# Design review: a minibinder for an Olivibacter winged helix-turn-helix protein

The target was a winged helix-turn-helix domain-containing protein from an unclassified Olivibacter, possibly a single domain of it.

Target sequence: MDVKEFLKTNPDINLASIASKMWPTNKSAKTYLSRKLSGEGDRPWTDKDSAKAKEVLKQLSDEIQRLLK

Starting binder sequence: SDLDADLDVDDLGGIKNEKLQSAIKNIKMVKKILKSRKVSKKQRKVLIRNLKSVKKIIRYIKKNNIKDPGKLIKKVQDHLDEVAEVLEDIPPQ

This is the structural model for those sequences.
Amino acid sequence: MDVKEFLKTNPDINLASIASKMWPTNKSAKTYLSRKLSGEGDRPWTDKDSAKAKEVLKQLSDEIQRLLK
Amino acid sequence: SDLDADLDVDDLGGIKNEKLQSAIKNIKMVKKILKSRKVSKKQRKVLIRNLKSVKKIIRYIKKNNIKDPGKLIKKVQDHLDEVAEVLEDIPPQ
Repeated sequence: MDVKEFLKTNPDINLASIASKMWPTNKSAKTYLSRKLSGEGDRPWTDKDSAKAKEVLKQLSDEIQRLLK
Repeated sequence: SDLDADLDVDDLGGIKNEKLQSAIKNIKMVKKILKSRKVSKKQRKVLIRNLKSVKKIIRYIKKNNIKDPGKLIKKVQDHLDEVAEVLEDIPPQ
């Protein structure tokens, strides 16, 4: 499962929060992410998007690991 | 300056639609970026062109009290997606 599919299918992930961290200067980041995930508006998911999403999820994972120690 | 006139949104207050509020916030944010950062001539042109269109559409929705603005909001979001792609090449503060 790649990161695009993970974000599309996991109900426990707050997409608004993920999007705001991927694009901090975009005040419509939630809608931008939603359109990229669904393909609406011909906004392709790119390797750059995958890298950004993975970095954001890694930061969350690191925080969770620190909490669980 | 031309920028202040092009991207003036002072008359767009009182809008309750969340997507339109976010669009207005994007206009304000990009205006700050254009004043404070090096942006290429091409990037500037694309940003201003799309955000002027967003402003015109929002003004039209407000002035005409459009009851079902869904198609117009999609056009706004198409413009904002173009803006978002340009902003990805401009680092955050």

All structures and mutation effects described here were computed, not measured.

## 1. Glu88 to Ala

The starting design served as the first baseline. Its Glu88, in helix 4, lay against target Trp23, hydrogen-bonded to Tyr32 and formed a salt bridge with Lys52, close to the like-charged Asp49. When introduced into this binder, Ala was predicted to impair binding severely, and the baseline stood. No reliable complex emerged. Losing the polar contacts probably outweighed any relief of repulsion from Asp49.

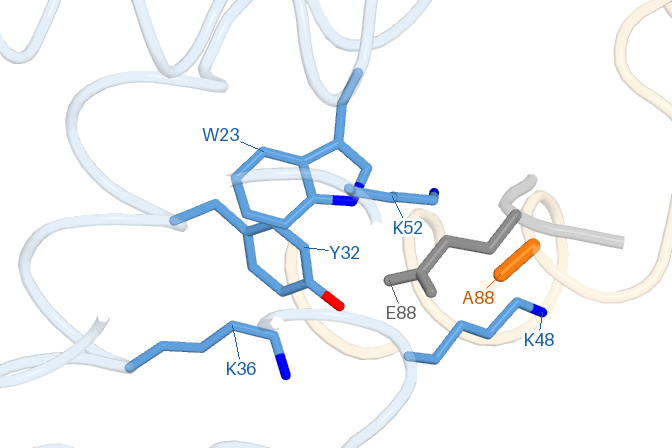
Glu88 to Ala, overlaid on the baseline pose near target Trp23, Tyr32 and Lys52, with the old side chain gray, the new one orange and target residues blue. Each close-up shows one of several predicted models, with close polar atoms joined by dashes; the description keeps to bonds found in a majority of the models.

## 2. Asp78 to Glu

Binder Asp78, in helix 4, formed a salt bridge with target Arg35. The Glu variant underperformed the baseline by a wide margin in the prediction and was dropped. Its placement was uncertain. Since the charge was unchanged, the extra methylene may have put the carboxylate out of register.

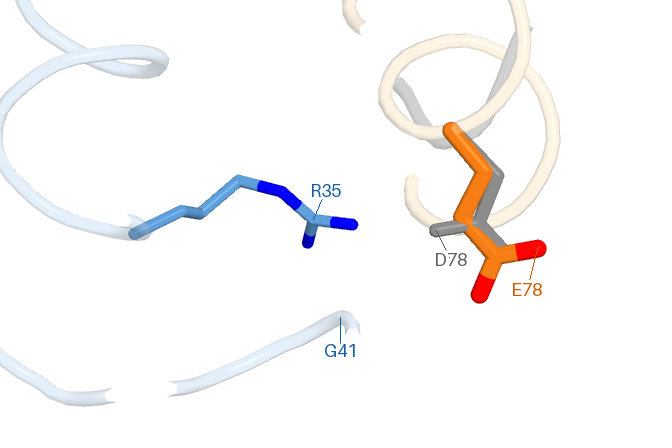
Asp78 to Glu, overlaid on the baseline pose near target Arg35 and Gly41.

## 3. Glu85 to Gln

Binder Glu85, further along helix 4, paired with target Arg43. In terms of predicted binding, Gln made the binder far inferior to the baseline and was not kept. The complex could not be modelled with confidence. An amide of similar size cannot form a salt bridge, so the charge likely mattered.

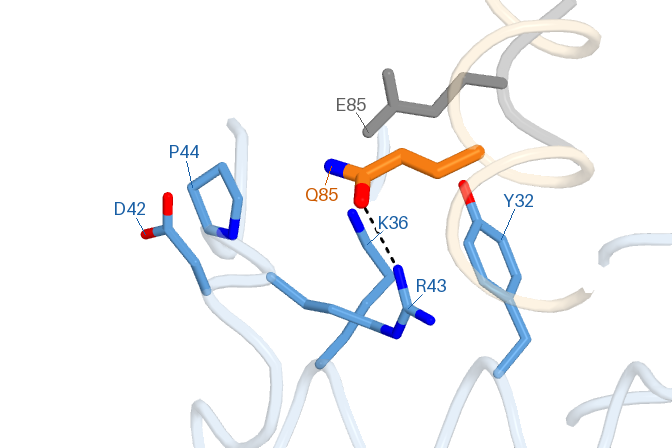
Glu85 to Gln, with target Tyr32, Lys36 and Arg43.

## 4. Ala84 to Tyr

Binder Ala84, in helix 4, rested against target Tyr32. Relative to the baseline, Tyr greatly weakened the predicted association and was discarded. No dependable pose was found, perhaps because a second aromatic ring had no room where the helix approached Tyr32.

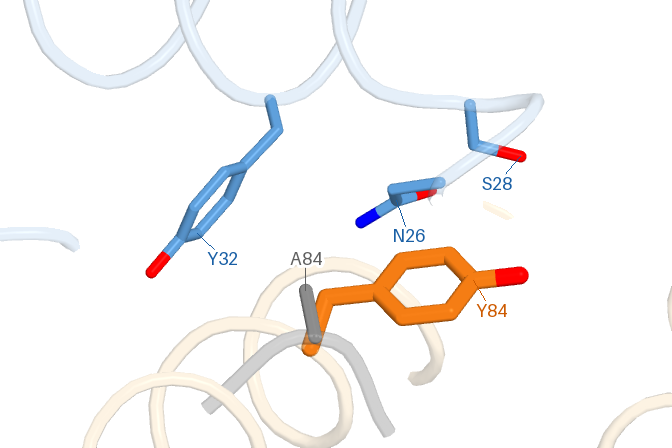
Ala84 to Tyr, with target Asn26, Ser28 and Tyr32.

## 5. Asp81 to Glu

Binder Asp81, in helix 4, packed against target Tyr32, Arg35 and Arg43 and formed salt bridges with both arginines. Introducing Glu sharply impaired predicted binding, so Asp stayed. The binding mode was unresolved. As at position 78, the short acid may have fitted a spacing that the longer one could not.

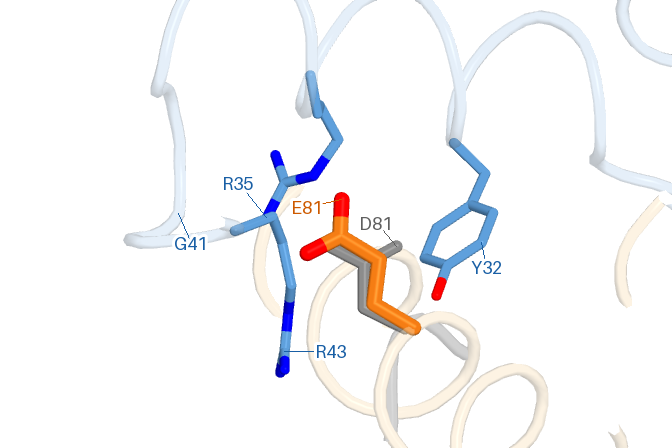
Asp81 to Glu, overlaid on the baseline pose near target Tyr32, Arg35 and Arg43.

## 6. Asn26 to Lys

Binder Asn26, in helix 2, lay against target Lys27 and hydrogen-bonded to its backbone and to Ser28. The Lys variant was predicted to fall far short of the baseline and was dropped. It gave no trustworthy pose; a long, positive side chain was plausibly unwelcome beside Lys27.

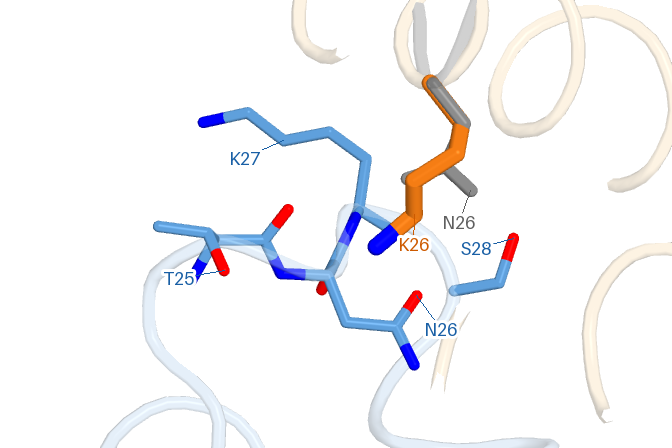
Binder Asn26 to Lys, overlaid on the baseline pose near target Lys27 and Ser28.

## 7. Glu88 to Ile

This variant returned to binder Glu88, which contacted target Trp23, Tyr32 and Lys52. For predicted binding, Ile left the binder far inferior to the baseline, and Glu remained. Again no complex could be trusted. Together with the Ala result, this suggested that hydrocarbon could not replace the carboxylate, even beside two aromatic rings.

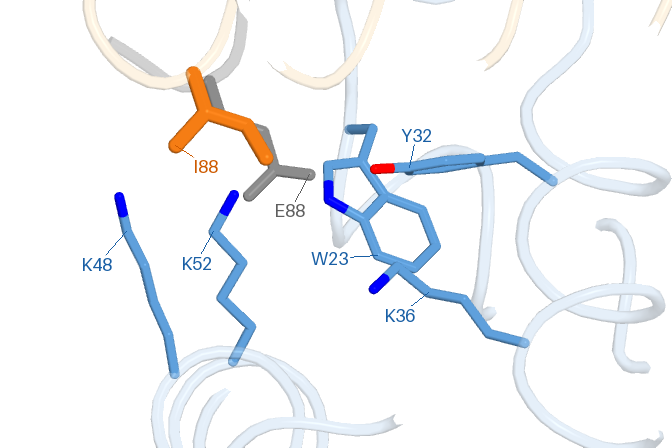
Glu88 to Ile, overlaid on the baseline pose near target Trp23, Tyr32 and Lys52.

## 8. Ala23 to Glu and Pro92 to Arg

Binder Ala23, in helix 2, grazed target Ser28, while Pro92, in the C-terminal loop, grazed Thr25. Relative to the baseline, the pair greatly weakened the modelled association, and neither was kept. The pose was uncertain. Such faint original contacts did not explain the loss, and neither mutation could be singled out.

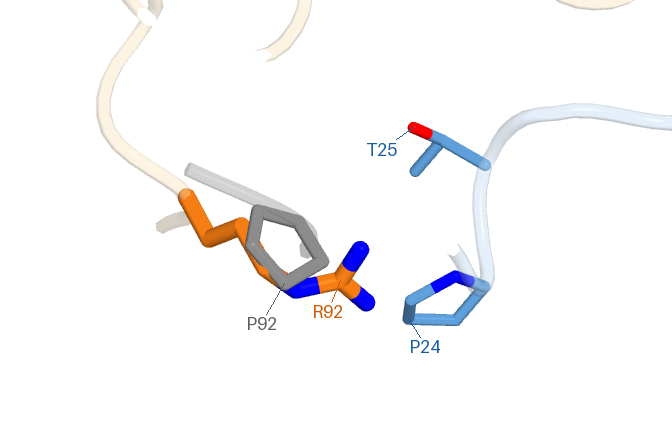
Pro92 to Arg, overlaid on the baseline pose near target Pro24 and Thr25.

## 9. Lys25 to Glu and Asn26 to Glu

Both binder residues, in helix 2, packed against target Lys27, and Asn26 also hydrogen-bonded to its backbone and to Ser28. Together the mutations had no clear effect on predicted binding and were not adopted. Glu25 made only marginal contact with Lys27, while Glu26 packed against it and hydrogen-bonded to the Ser28 backbone. Position 26 apparently tolerated an acid better than a base, though no salt bridge formed.

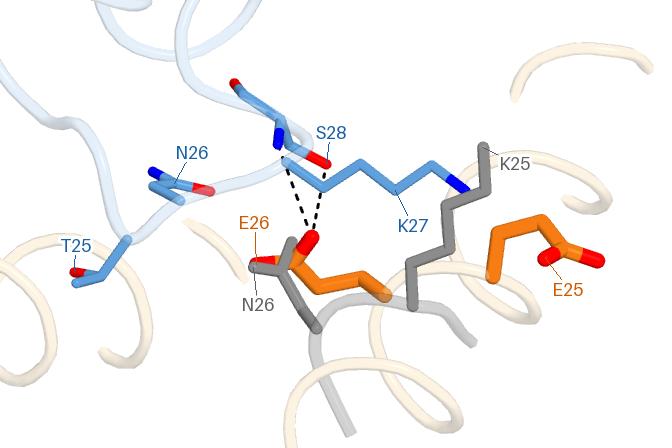
Binder Lys25 to Glu and Asn26 to Glu, with target Lys27 and Ser28.

## 10. Lys19 to Asp

Binder Lys19, in helix 2, only brushed target Thr31. The Asp variant was predicted to outperform the baseline and replaced it. Asp19 also just brushed Thr31. Elsewhere, binder Asn26 gained a hydrogen bond to target Asn26, and binder Lys74 lost its salt bridge with target Glu40. The local contact did not explain the gain, but the charge reversal may have suited a surface bearing Lys27, Lys30 and Arg35.

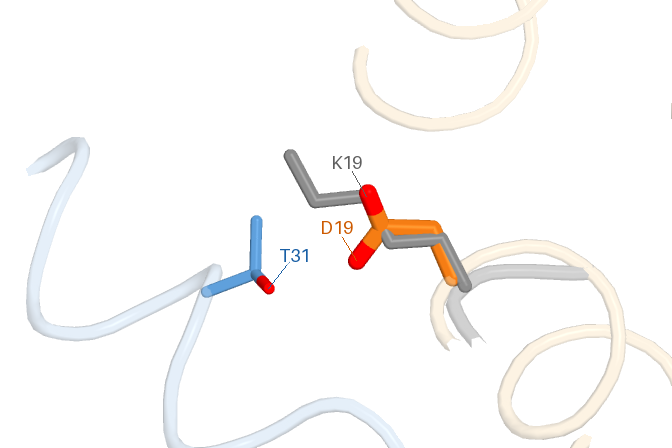
Lys19 to Asp, with target Thr31.

## 11. Lys25 to Glu

Binder Lys25, which packed against target Lys27, was now mutated alone. In terms of predicted binding, Glu left the binder on par with the baseline and was not retained. The packing persisted, while the hydrogen bond between binder Asn26 and target Asn26 disappeared. Charge seemed to matter little at position 25.

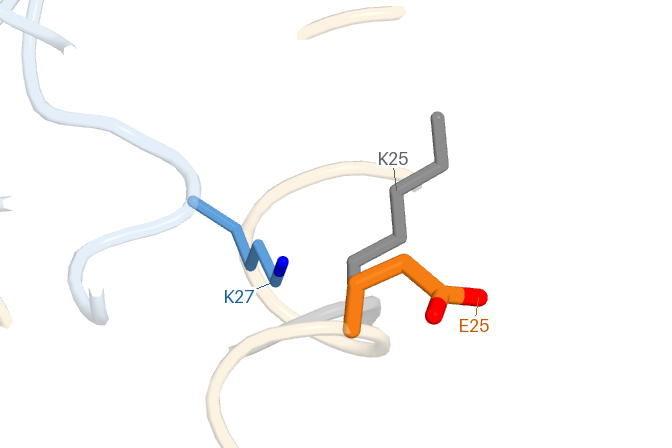
Lys25 to Glu, with target Lys27.

## 12. Ser22 to Ala

Binder Ser22, in helix 2, hydrogen-bonded to the backbone of target Lys27 and sat against Ser28. Relative to the baseline, Ala did not appreciably alter the predicted association, so the baseline stood. Ala kept the Ser28 contact without the hydrogen bond, suggesting that the hydroxyl was dispensable.

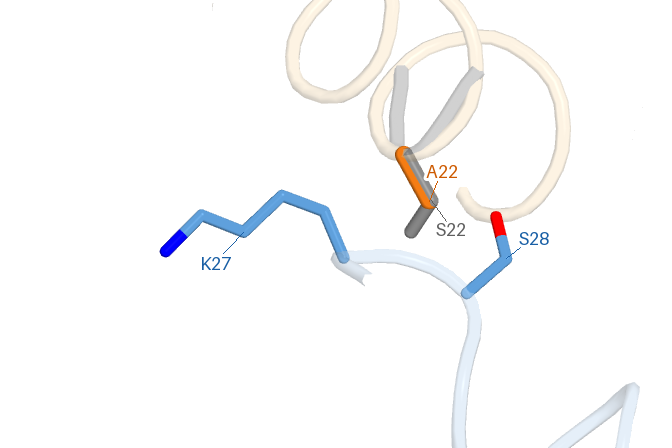
Ser22 to Ala, with target Lys27 and Ser28.

## 13. Asp89 to Phe

Binder Asp89, at the end of helix 4, formed a salt bridge with target Lys48. When introduced, Phe was predicted to impair binding severely and was discarded. No reliable arrangement emerged. Loss of the charge pair, the bulk of the ring, or both could have been responsible.

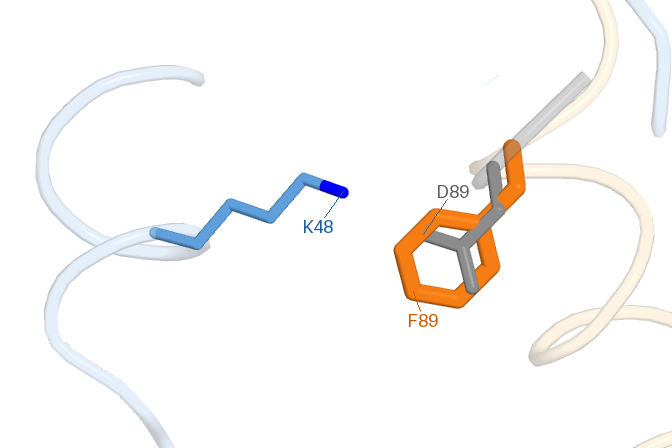
Asp89 to Phe, with target Lys48.

## 14. Glu82 to Val

Binder Glu82, in helix 4, had paired with target Arg43 in the starting design but hardly reached it in this baseline. The Val variant performed like the baseline in the prediction and was not adopted. Val82 was equally peripheral, so this acid probably contributed little.

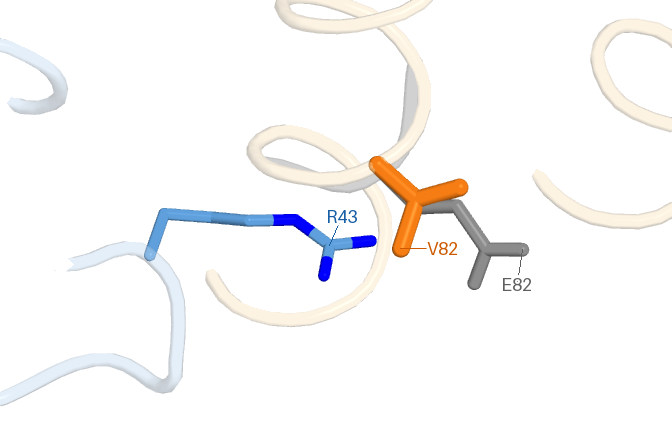
Glu82 to Val, with target Arg43.

## 15. Ser22 to Ala and Gln77 to Leu

Binder Ser22 contacted the target's Lys27 backbone and Ser28, while Gln77, in helix 4, packed against Thr31 and Arg35. For predicted binding, the pair made the binder superior to the baseline, and both were carried forward.

Ala22 again touched Ser28, and Leu77 kept both of Gln77's partners. Binder Asp19 gained a hydrogen bond to target Thr31, and binder Leu87 settled against target Asn26. Because Ala22 alone had been neutral, Leu77 was the likelier cause, though it was never tried alone. Its hydrocarbon may have better suited the Thr31 methyl and the aliphatic stem of Arg35.

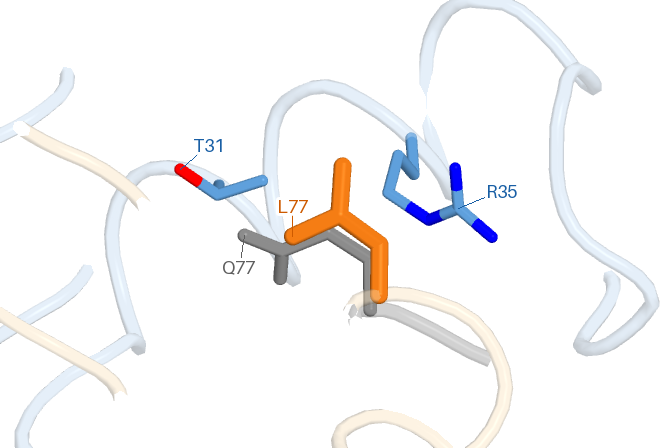
Gln77 to Leu, with target Thr31 and Arg35.

## 16. Glu82 to Val and Glu85 to Asp

Binder Glu82 skimmed target Arg43, whereas Glu85 packed against it and formed a salt bridge. Relative to the baseline, the pair greatly weakened the predicted association and was dropped.

Val82 stayed peripheral. Asp85 kept both Arg43 interactions and added a hydrogen bond to target Tyr32. Binder Glu88, however, lost its own bond to Tyr32 while gaining a salt bridge with target Lys52, and binder Met29 and Leu87 lost their packing against target Lys27 and Asn26, respectively. Val82 had been neutral on the previous baseline, so the shorter Asp85 probably disturbed the helix's seating.

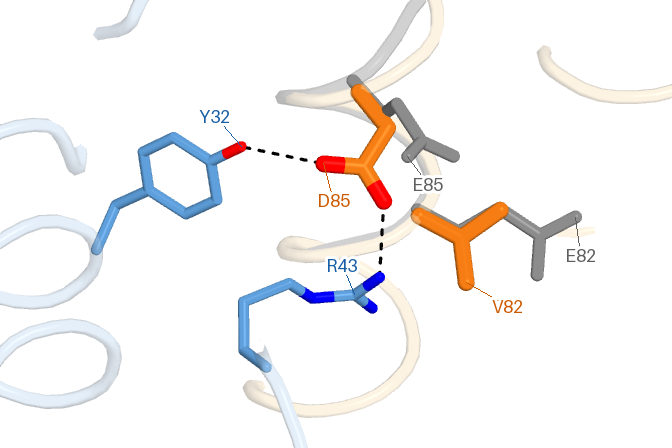
Glu82 to Val and Glu85 to Asp, with target Tyr32 and Arg43.

## 17. Leu80 to Asn

Binder Leu80, in helix 4, made slight contact with target Ser28. Introducing Asn had no clear effect on predicted binding, and Leu stayed. Asn80 hydrogen-bonded to Ser28 and binder Ile33 met target Thr25, but binder Leu87 left target Asn26. These changes may have cancelled out.

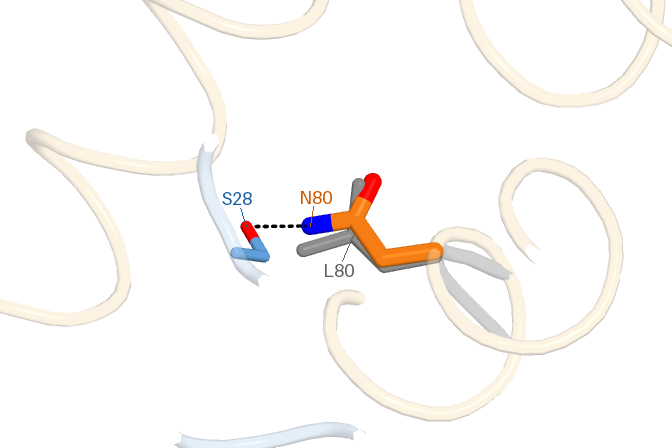
Leu80 to Asn, with target Ser28.

## 18. Ala84 to Gly

Binder Ala84 still rested against target Tyr32. The Gly variant was predicted to outperform the baseline and took its place. Gly84 only grazed target Asn26 and Tyr32, but the backbone of binder Glu85 now hydrogen-bonded to Tyr32. Binder Leu87 also packed against target Thr25, which gained a hydrogen bond from the binder's Ile90 backbone. Although Gly usually destabilizes helices, removing the methyl probably allowed a closer approach, consistent with the poor showing of Tyr here.

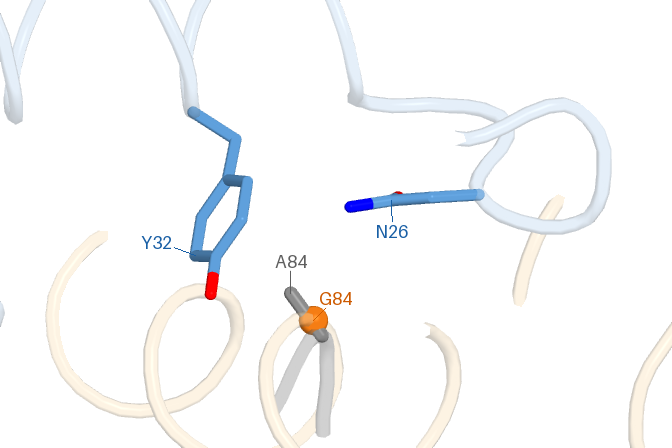
Ala84 to Gly, with target Asn26 and Tyr32.

## 19. Glu85 to Asn

Binder Glu85 packed and paired with target Arg43, and its backbone hydrogen-bonded to Tyr32. In terms of predicted binding, Asn made the binder inferior to the baseline and was not kept.

Asn85 retained the packing and backbone bond and added another hydrogen bond to Tyr32, but lost the salt bridge. Binder Glu88 exchanged its salt bridge with target Lys48 for a hydrogen bond to Trp23, and binder Leu87 and Ile90 lost their Thr25 contacts. With the Gln and Asp variants, this suggested that position 85 needed both charge and length.

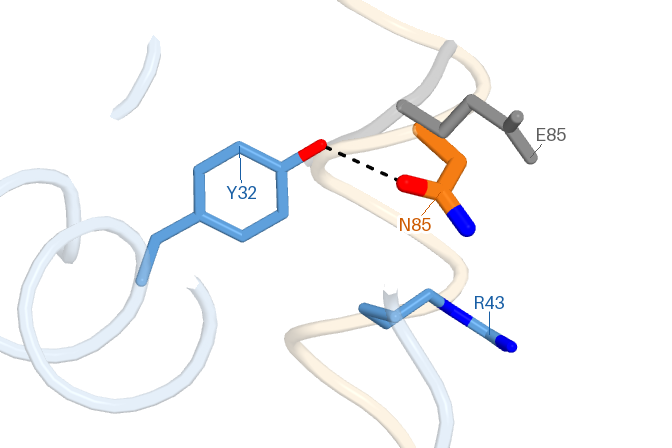
Glu85 to Asn, with target Tyr32 and Arg43.

## The final design and what the target favors

The best design was variant 18, carrying Lys19 to Asp, Ser22 to Ala, Gln77 to Leu and Ala84 to Gly. It had a confidently modelled interface and was predicted to bind far better than the start.

Final binder sequence: SDLDADLDVDDLGGIKNEDLQAAIKNIKMVKKILKSRKVSKKQRKVLIRNLKSVKKIIRYIKKNNIKDPGKLIKKVLDHLDEVGEVLEDIPPQ

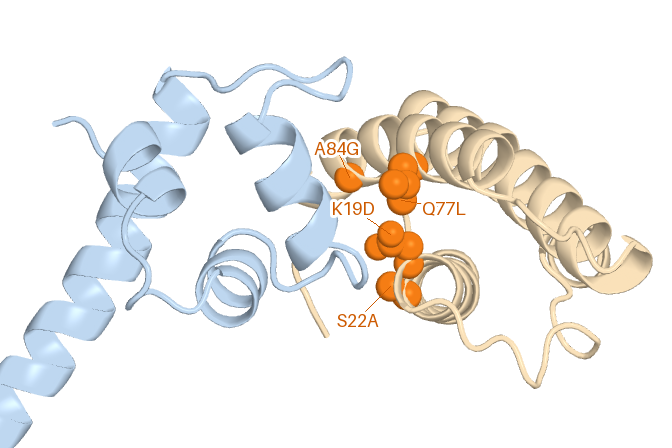
The final complex, with the target pale blue, the binder pale orange and side chains that differ from the start as orange spheres.

The predictions favored acids along binder helix 4, each matched to its partner: Asp78 and Asp81 for target Arg35, Glu85 for Arg43, Glu88 for Tyr32 and Lys48, and Asp89 for Lys48. They also favored Gly at binder position 84 beside target Tyr32, and probably Leu at 77 against Thr31 and Arg35.

In binder helix 2, they favored Asp19 near target Thr31 and a polar, non-basic residue at 26 against the Lys27–Ser28 loop. Binder positions 22, 25, 80 and 82 tolerated the substitutions tried.

The changes to avoid, according to the predictions, were bulk at 84, Lys at 26, and neutralizing or resizing the key acids, even by a single methylene.